A tyrosine on a short helix offers its aromatic ring to a nanobody at this site on C-type lectin domain family 2 member B-like, a protein from snakes (Serpentes). Around it lie glutamines, acidic side chains and nonpolar patches.

Target sequence, which may be one domain of the protein: MLENRTKEEAALWQWKILTLTEIFRDLQIGKVLNCSICKIQWMQLSKKCYFFRNREMNWYSSQAFCQEENADLMVVTSKEEMQFLKFHASMQYYLDPKRYQYDKFWIGLAYDIVERRWLWIDGTAFKPSRYGALGDHGCAYVQNESLRSQPCGDVAKSICETTVQFGWSI

Starting nanobody sequence: QVQLVESGGGLVQPGGSLRLSCAASGFTLSSYVVNWYRQVPGQGLEWVTSINEAGITSYADSVKGRFTVSRDNPKSTVSLQMNSLKPEDTGVYYCMAMKIHNSRDQHWGQGTQVTVSS

Predicted structure:
């Protein structure tokens, strides 16, 4: 737990340094910058912002509410994103000790009944060889360090994501 | 050209029944999950029920056993049968069609008023 927290802190600082280096390089050549930082209470990893919503909703409602923030349920595209997701999901154990279980967090992954496979909400295929198998129906969530599924009408917390935008103009 | 339209709302006494309809035109409803929401003035939207592409349904606890959602894909309609209505069921009912694997592809209806009053 401590070691994982320290690695996340180091990854965040490395991201900040790389971002500042890119901005400095662009300024040296006179490039117009779109500078944006994640909203308050949103966390940044790489070029994306993430919000862990505490309100429990079904999968459909969770996606609709992410879109109110101009975001979507999280699509995991890298090992670093999966590690980030699992780290933060495991920290939620301390927020609800009366349940003696970790909270569930919806992600943007659901079983497509027609194609009979798991697809991310952007339409790309889920790779079970990397993340484990999920069964043959429902919507996916993370609990602690495990990717799992349940009926999409059941409730869970959720994770919204959007792309970092640099939002000032000269 | 793409539309989702609710109908069947109205005034009903407590204990009564209404049947809402949600009709799609300009797109194929069969590949969409259809959700029903309701809104009481001064409050946010409350999820009521969902029916997925395969006809699998789910219901909010407050309506289980009283409401039944069904779909008729050849007619591009989804129906919400509401029985044993209570004053707290009063609100504007919206249907929303969502395609899970292109979830920015959402269609909302305009809403239909349901009033449960003695």
């Amino acid at each position: 737990m401590l070691e994982n927290r320290t690695k996340e802190e180091a990854a965040l600082w490395q991201w900040k340094i790389l971002t500042l280096t890119e901005i400095f390089r662009d300024l040296q050549i006179g490039k117009v910058l779109n500078c944006s930082i994640c909203k308050i209470q949103w966390m940044q990893l790489s070029k994306k912002c993430y919000f862990f919503r505490n309100r429990e909703m079904n999968w459909y409602s969770s996606q609709a509410f992410c879109q109110e923030e101009n975001a979507d349920l999280m699509v995991v595209t890298s090992k670093e994103e999966m590690q980030f997701l699992k780290f933060h999901a495991s920290m939620q154990y301390y927020l609800d000790p009366k349940r003696y279980q970790y909270d569930k967090f919806w992600i943007g992954l659901a079983y497509d009944i027609v194609e009979r496979r798991w697809l991310w909400i952007d339409g790309t295929a889920f790779k079970p060889s990397r993340y484990g198998a999920l069964g043959d129906h429902g919507c996916a969530y993370v609990q602690n360090e495990s990717l799992r599924s349940q009926p999409c009408g059941d409730v869970a917390k959720s994770i919204c994501e959007t792309t970092v935008q640099f939002g000032w103009s000269i | 050209q793409v539309q989702l339209v609710e109908s069947g709302g109205g005034l009903v006494q407590p204990g009564g029944s209404l049947r809402l309809s949600c009709a799609a035109s300009g797109f194929t409803l069969s590949s969409y999950v259809v959700n029903w929401y309701r809104q009481v003035p001064g409050q946010g939207l409350e999820w009521v029920t969902s029916i997925n592409e395969a006809g699998i349904t789910s219901y909010a606890d407050s309506v289980k056993g009283r409401f039944t959602v069904s779909r008729d894909n050849p007619k591009s309609t989804v129906s919400l049968q509401m029985n044993s209505l209570k004053p707290e069921d009063t609100g504007v009912y919206y249907c929303m069609a969502m395609k899970i694997h292109n979830s920015r592809d959402q269609h909302w209806g305009q809403g239909t008023q349901v009033t449960v009053s003695s």

Every structure and verdict here comes from computation, and no affinity is measured. Numbering runs sequentially along each chain, without an antibody scheme.

That tyrosine is target Y60, and binder V33, N35, S50, M98 and I100 start out gathered around it. Each mutant is compared with the parent, the best design so far, and its substitutions are carried forward only if it comes out ahead.

## Mutant 1: I100T

What happens when I100T puts a smaller, polar side chain in the binder's CDR3?

Prediction: The mutant comes out level, so the parent stays. Isoleucine rests against target W59 and Y60, threonine against W59 and A110. Nearby, binder H101 leaves target A110 and trades a hydrogen bond to the L119 backbone for one to G123, while binder S103 loses its bond to target Q67. The gains and losses may cancel.

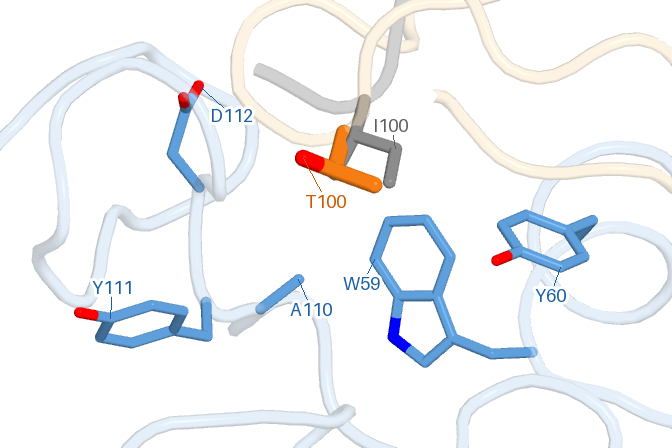
I100T near target W59, Y60 and A110, with the old side chain gray, the new one orange and target residues blue. Dashes in these pictures mark polar contacts in a single prediction; a bond that most other predictions lack is treated as absent in the text.

## Mutant 2: S58E

How does a longer, acidic side chain fare in CDR2, with S58E?

Prediction: It is expected to help, and this mutant becomes the parent. Binder S58 only grazes target G153, whereas glutamate hydrogen-bonds to that residue's backbone. The extra length probably brings a good acceptor within reach of the main chain.

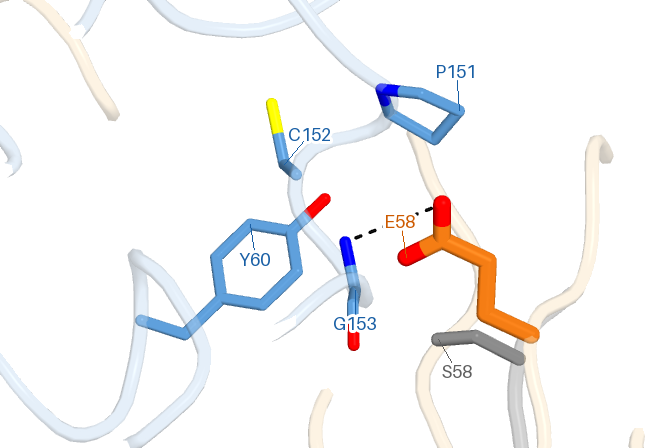
S58E beside target Y60, P151, C152 and G153.

## Mutant 3: S50K/R104I

What if S50K/R104I adds a positive charge to CDR2 and removes one from CDR3?

Prediction: The pair comes out far behind and is dropped. In the parent, binder S50 lies against target Y60, and binder R104 forms a salt bridge with target D72. The mutant cannot be placed reliably on the target, so its contacts are unknown. Lysine may crowd Y60, and isoleucine cannot pair with an acid, but neither can be blamed alone.

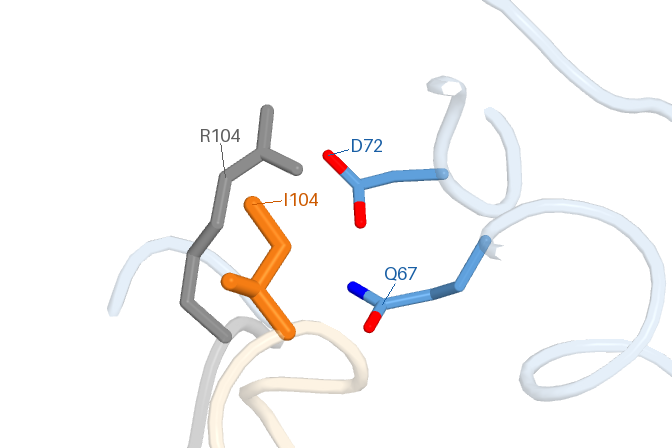
R104I near target Q67 and D72, with the mutant laid onto the parent's pose.

## Mutant 4: A54V/Q106I

A54V/Q106I makes both CDR2 and CDR3 more hydrophobic. What follows?

Prediction: This mutant comes out ahead, and both substitutions are kept. Binder V54 touches target I113, as alanine does. Binder I106 gives up glutamine's hydrogen bond to target Q67 and instead lies against A64 and Q67. Nonpolar contact plausibly suits both patches, though the contributions cannot be separated.

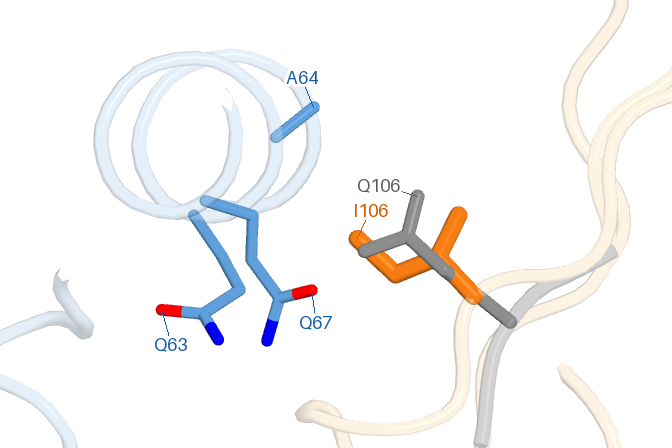
Q106I beside target Q63, A64 and Q67.

## Mutant 5: M98G/S103D

How does CDR3 respond to losing a side chain and gaining an acid in M98G/S103D?

Prediction: The change is expected to hurt, and the parent stands. Binder M98 fits against target W59, Y60 and Q63, while glycine hardly reaches Y60. The backbone bond from binder S103 to target Q63 disappears, with no lasting contact in its place.

The pose also moves: binder V33 and N35 leave target Y60, and binder Y37 switches from target S61 to N58 and G153. Methionine's bulk may help seat the nanobody, although the aspartate could also cause the shift.

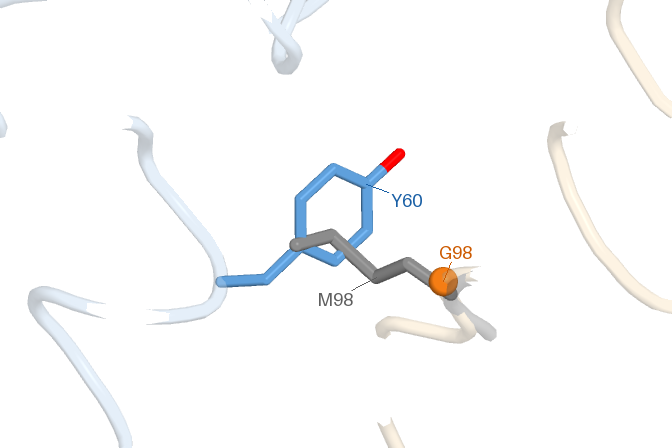
M98G near target Y60, with the parent laid onto the mutant's pose.

## Mutant 6: I56W/R104Y

What do the aromatic rings of I56W/R104Y do in CDR2 and CDR3?

Prediction: They make little difference and are not kept. Binder W56 rests on target I113, which isoleucine only brushes. Binder Y104 loses the salt bridge to target D72 but still touches it, reaches I121 and D122, and bonds to Q67 through its own backbone. Broader packing may compensate for the lost charge pair.

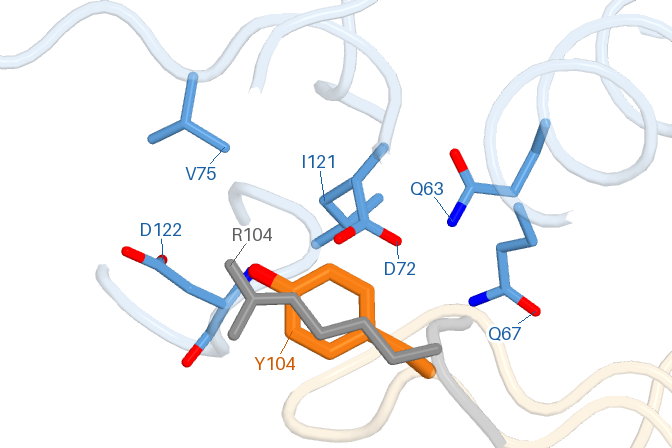
R104Y among target Q67, D72, I121 and D122.

## Mutant 7: M98F/N102G

Where does M98F/N102G, with a ring and a glycine in CDR3, leave the design?

Prediction: About even with the parent, which remains. Binder F98 meets the same target residues as methionine, W59, Y60 and Q63, suggesting that another bulky hydrophobe can serve. Binder G102 bonds backbone to backbone with target I121, which asparagine scarcely touches, and binder H101 gains bonds to the main chain of target A110 and L119. The contacts do not explain why these additions bring no advantage.

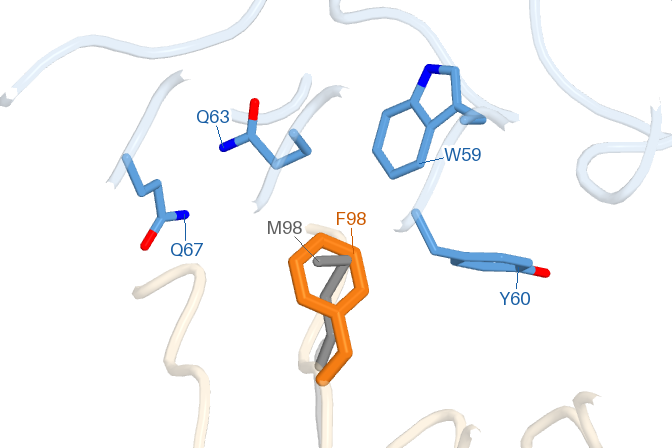
M98F beside target W59, Y60, Q63 and Q67.

## Mutant 8: I56A

Does trimming a CDR2 side chain with I56A matter?

Prediction: It is expected neither to help nor to hurt, so isoleucine stays. Binder I56 only skims target I113, and alanine makes no consistent contact. With tryptophan also tolerated in mutant 6, this position looks peripheral.

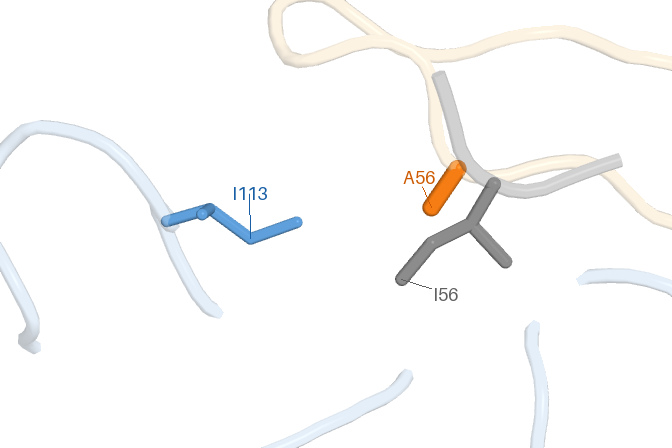
I56A near target I113.

## Mutant 9: N35D/R104N

What is the effect of N35D/R104N, which adds an acid to CDR1 and takes a base from CDR3?

Prediction: It is expected to hurt badly and is discarded. The parent sets binder N35 against target Y60 and pairs binder R104 with target D72, but the mutant has no dependable pose. Burying a charge beside the ring could be costly, and asparagine may be too short to replace arginine. As in mutant 3, either substitution could be responsible.

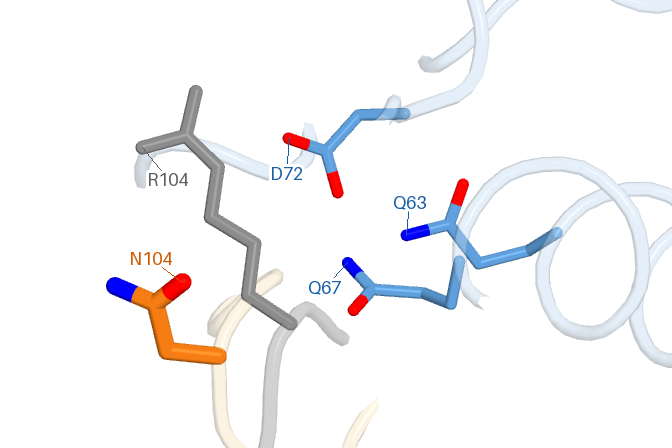
R104N with target Q63, Q67 and D72.

## Mutant 10: S31K

What does a lysine in CDR1, from S31K, bring?

Prediction: The result is a tie, and the parent is retained. Neither serine nor lysine keeps in touch with the target, so the new charge apparently finds no partner.

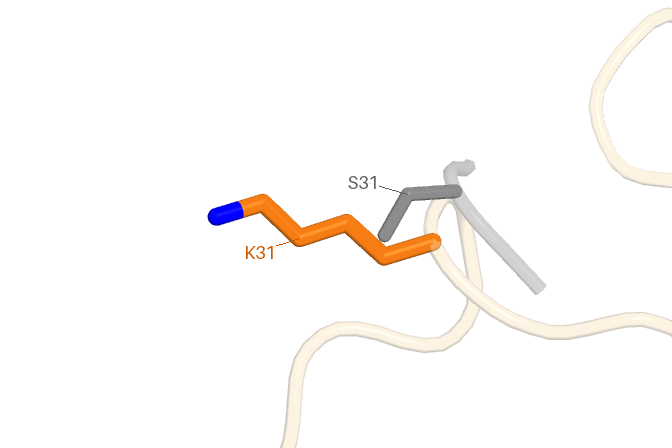
S31K, with no target residue close enough to be drawn.

## Mutant 11: V33L/S103A

How does V33L/S103A fare, enlarging a CDR1 side chain and removing a CDR3 hydroxyl?

Prediction: It finishes level and is set aside. Binder L33 leans on target Y60 as valine does, and framework W47 joins it there. Binder A103 keeps the backbone bond to target Q63 and nestles against Q63 and I121. A main-chain bond needs no hydroxyl, which may explain the tolerance.

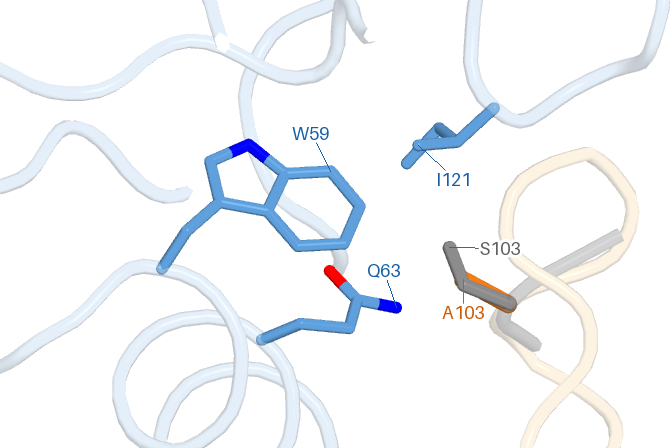
S103A beside target W59, Q63 and I121.

## Mutant 12: I106L

Does moving a side-chain branch in CDR3, through I106L, change anything?

Prediction: Very little, and I106 stays. Leucine holds on to target A64 but loses Q67, while binder S103 gains a hydrogen bond to target Q63. This stretch of helix seems to accept either aliphatic shape.

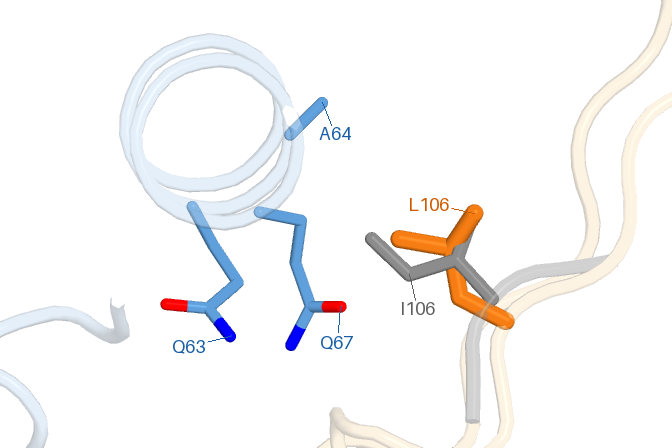
I106L near target Q63, A64 and Q67.

## Mutant 13: I100G/S103T

What if I100G/S103T removes one CDR3 side chain and adds a methyl group to another?

Prediction: The mutant falls behind, leaving the parent in place. Binder I100 contacts target W59, while glycine has no stable hold on the target. Binder T103 now touches W59 but loses the backbone bond to Q63, and binder R104 adds a contact with target D122. Lost packing or a looser loop may be the cost of glycine, though threonine could share the blame.

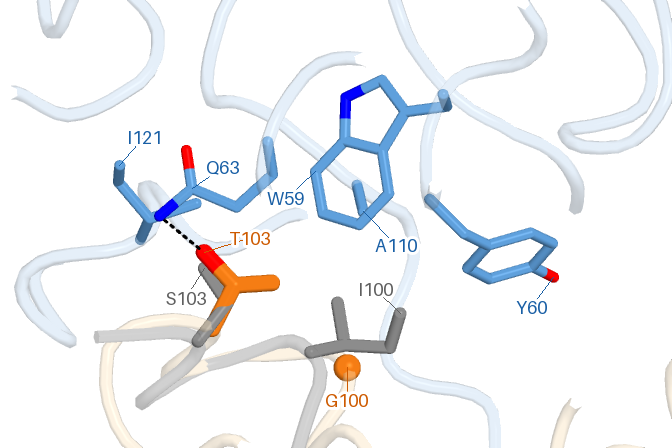
I100G and S103T near target W59, Y60, Q63, A110 and I121.

## Mutant 14: N52D/N102R

N52D/N102R places an acid in CDR2 and a base in CDR3. How does it compare?

Prediction: It comes out ahead and becomes the parent. Binder D52 settles against target I113, which asparagine barely reaches. Binder N102 only grazes target I121, whereas R102 bonds to it backbone to backbone, touches G123 and forms a salt bridge with E115, despite the positive R117 nearby.

Binder M98, I100 and H101 also gain contacts with target A64, Y60 and A110, respectively. Since mutant 7 makes the I121 bond without advancing, the salt bridge is an appealing explanation, but D52 may contribute too.

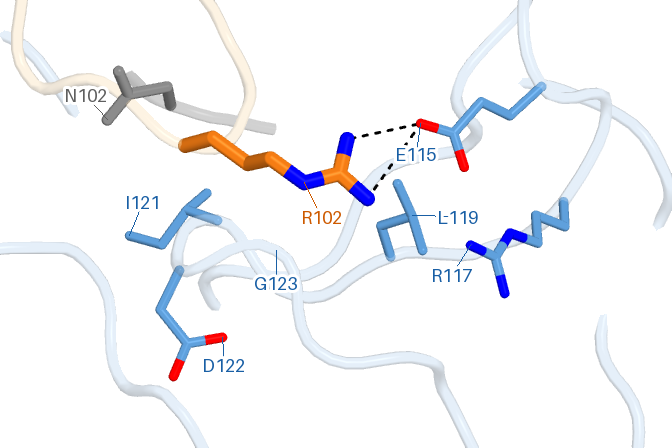
N102R among target E115, R117, I121 and G123.

## Mutant 15: R104K

What happens when R104K exchanges one positive side chain for another in CDR3?

Prediction: Lysine is expected to hurt, so arginine stays. Both form a salt bridge with target D72, but arginine also lies along Q67 and hydrogen-bonds to the A71 backbone. Lysine instead touches target I121 and bonds to Q67 through its own backbone.

Elsewhere, binder M98, H101 and R102 lose interactions with target A64, D112 and G123, respectively. Charge alone seems insufficient, and arginine's broad, flat tip may help position the loop.

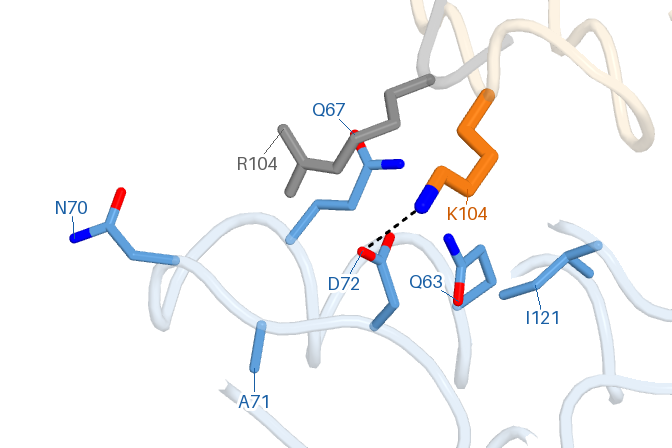
R104K beside target Q67, A71, D72 and I121.

## What the target favors

The best design is mutant 14, carrying N52D/A54V/S58E/N102R/Q106I. It comes out far ahead of the start in the prediction, with a confidently modelled interface.

Final sequence: QVQLVESGGGLVQPGGSLRLSCAASGFTLSSYVVNWYRQVPGQGLEWVTSIDEVGITEYADSVKGRFTVSRDNPKSTVSLQMNSLKPEDTGVYYCMAMKIHRSRDIHWGQGTQVTVSS

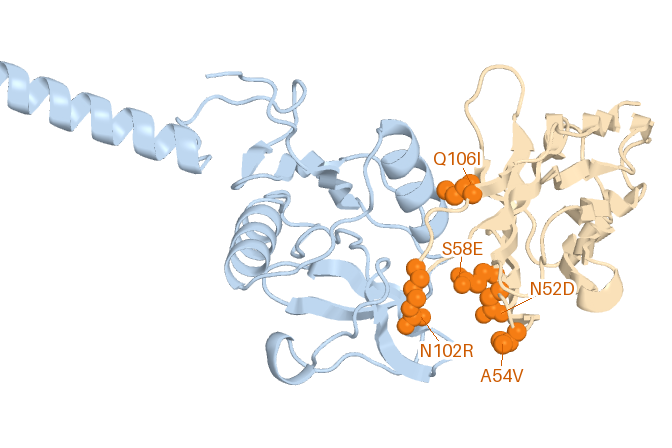
The final complex, with the target pale blue, the binder pale orange and side chains that differ from the start as orange spheres.

The predictions favor a snug, uncharged pocket around target Y60, built from binder V33, N35, S50, M98 and I100. Methionine or phenylalanine suits position 98, and isoleucine or threonine suits 100. Framework Y37 and W47 flank this core at target S61 and N58, and binder H101 bonds to target A110, D112 and L119, though none of these three is tested by substitution.

Around the core, they favor aliphatic residues at binder 54 and 106, facing target I113 and A64, and a glutamate at 58 that reaches the G153 backbone. They also favor binder R102 toward target E115, in company with binder D52, and binder R104 toward target D72 and A71. Binder positions 31 and 56 appear to matter little.

The predictions disfavor lysine at 104. They also disfavor glycine at 98 or 100 when paired with aspartate or threonine, respectively, at 103. The combination most clearly to avoid is a charge at 35 or 50, beside target Y60, together with the loss of binder R104.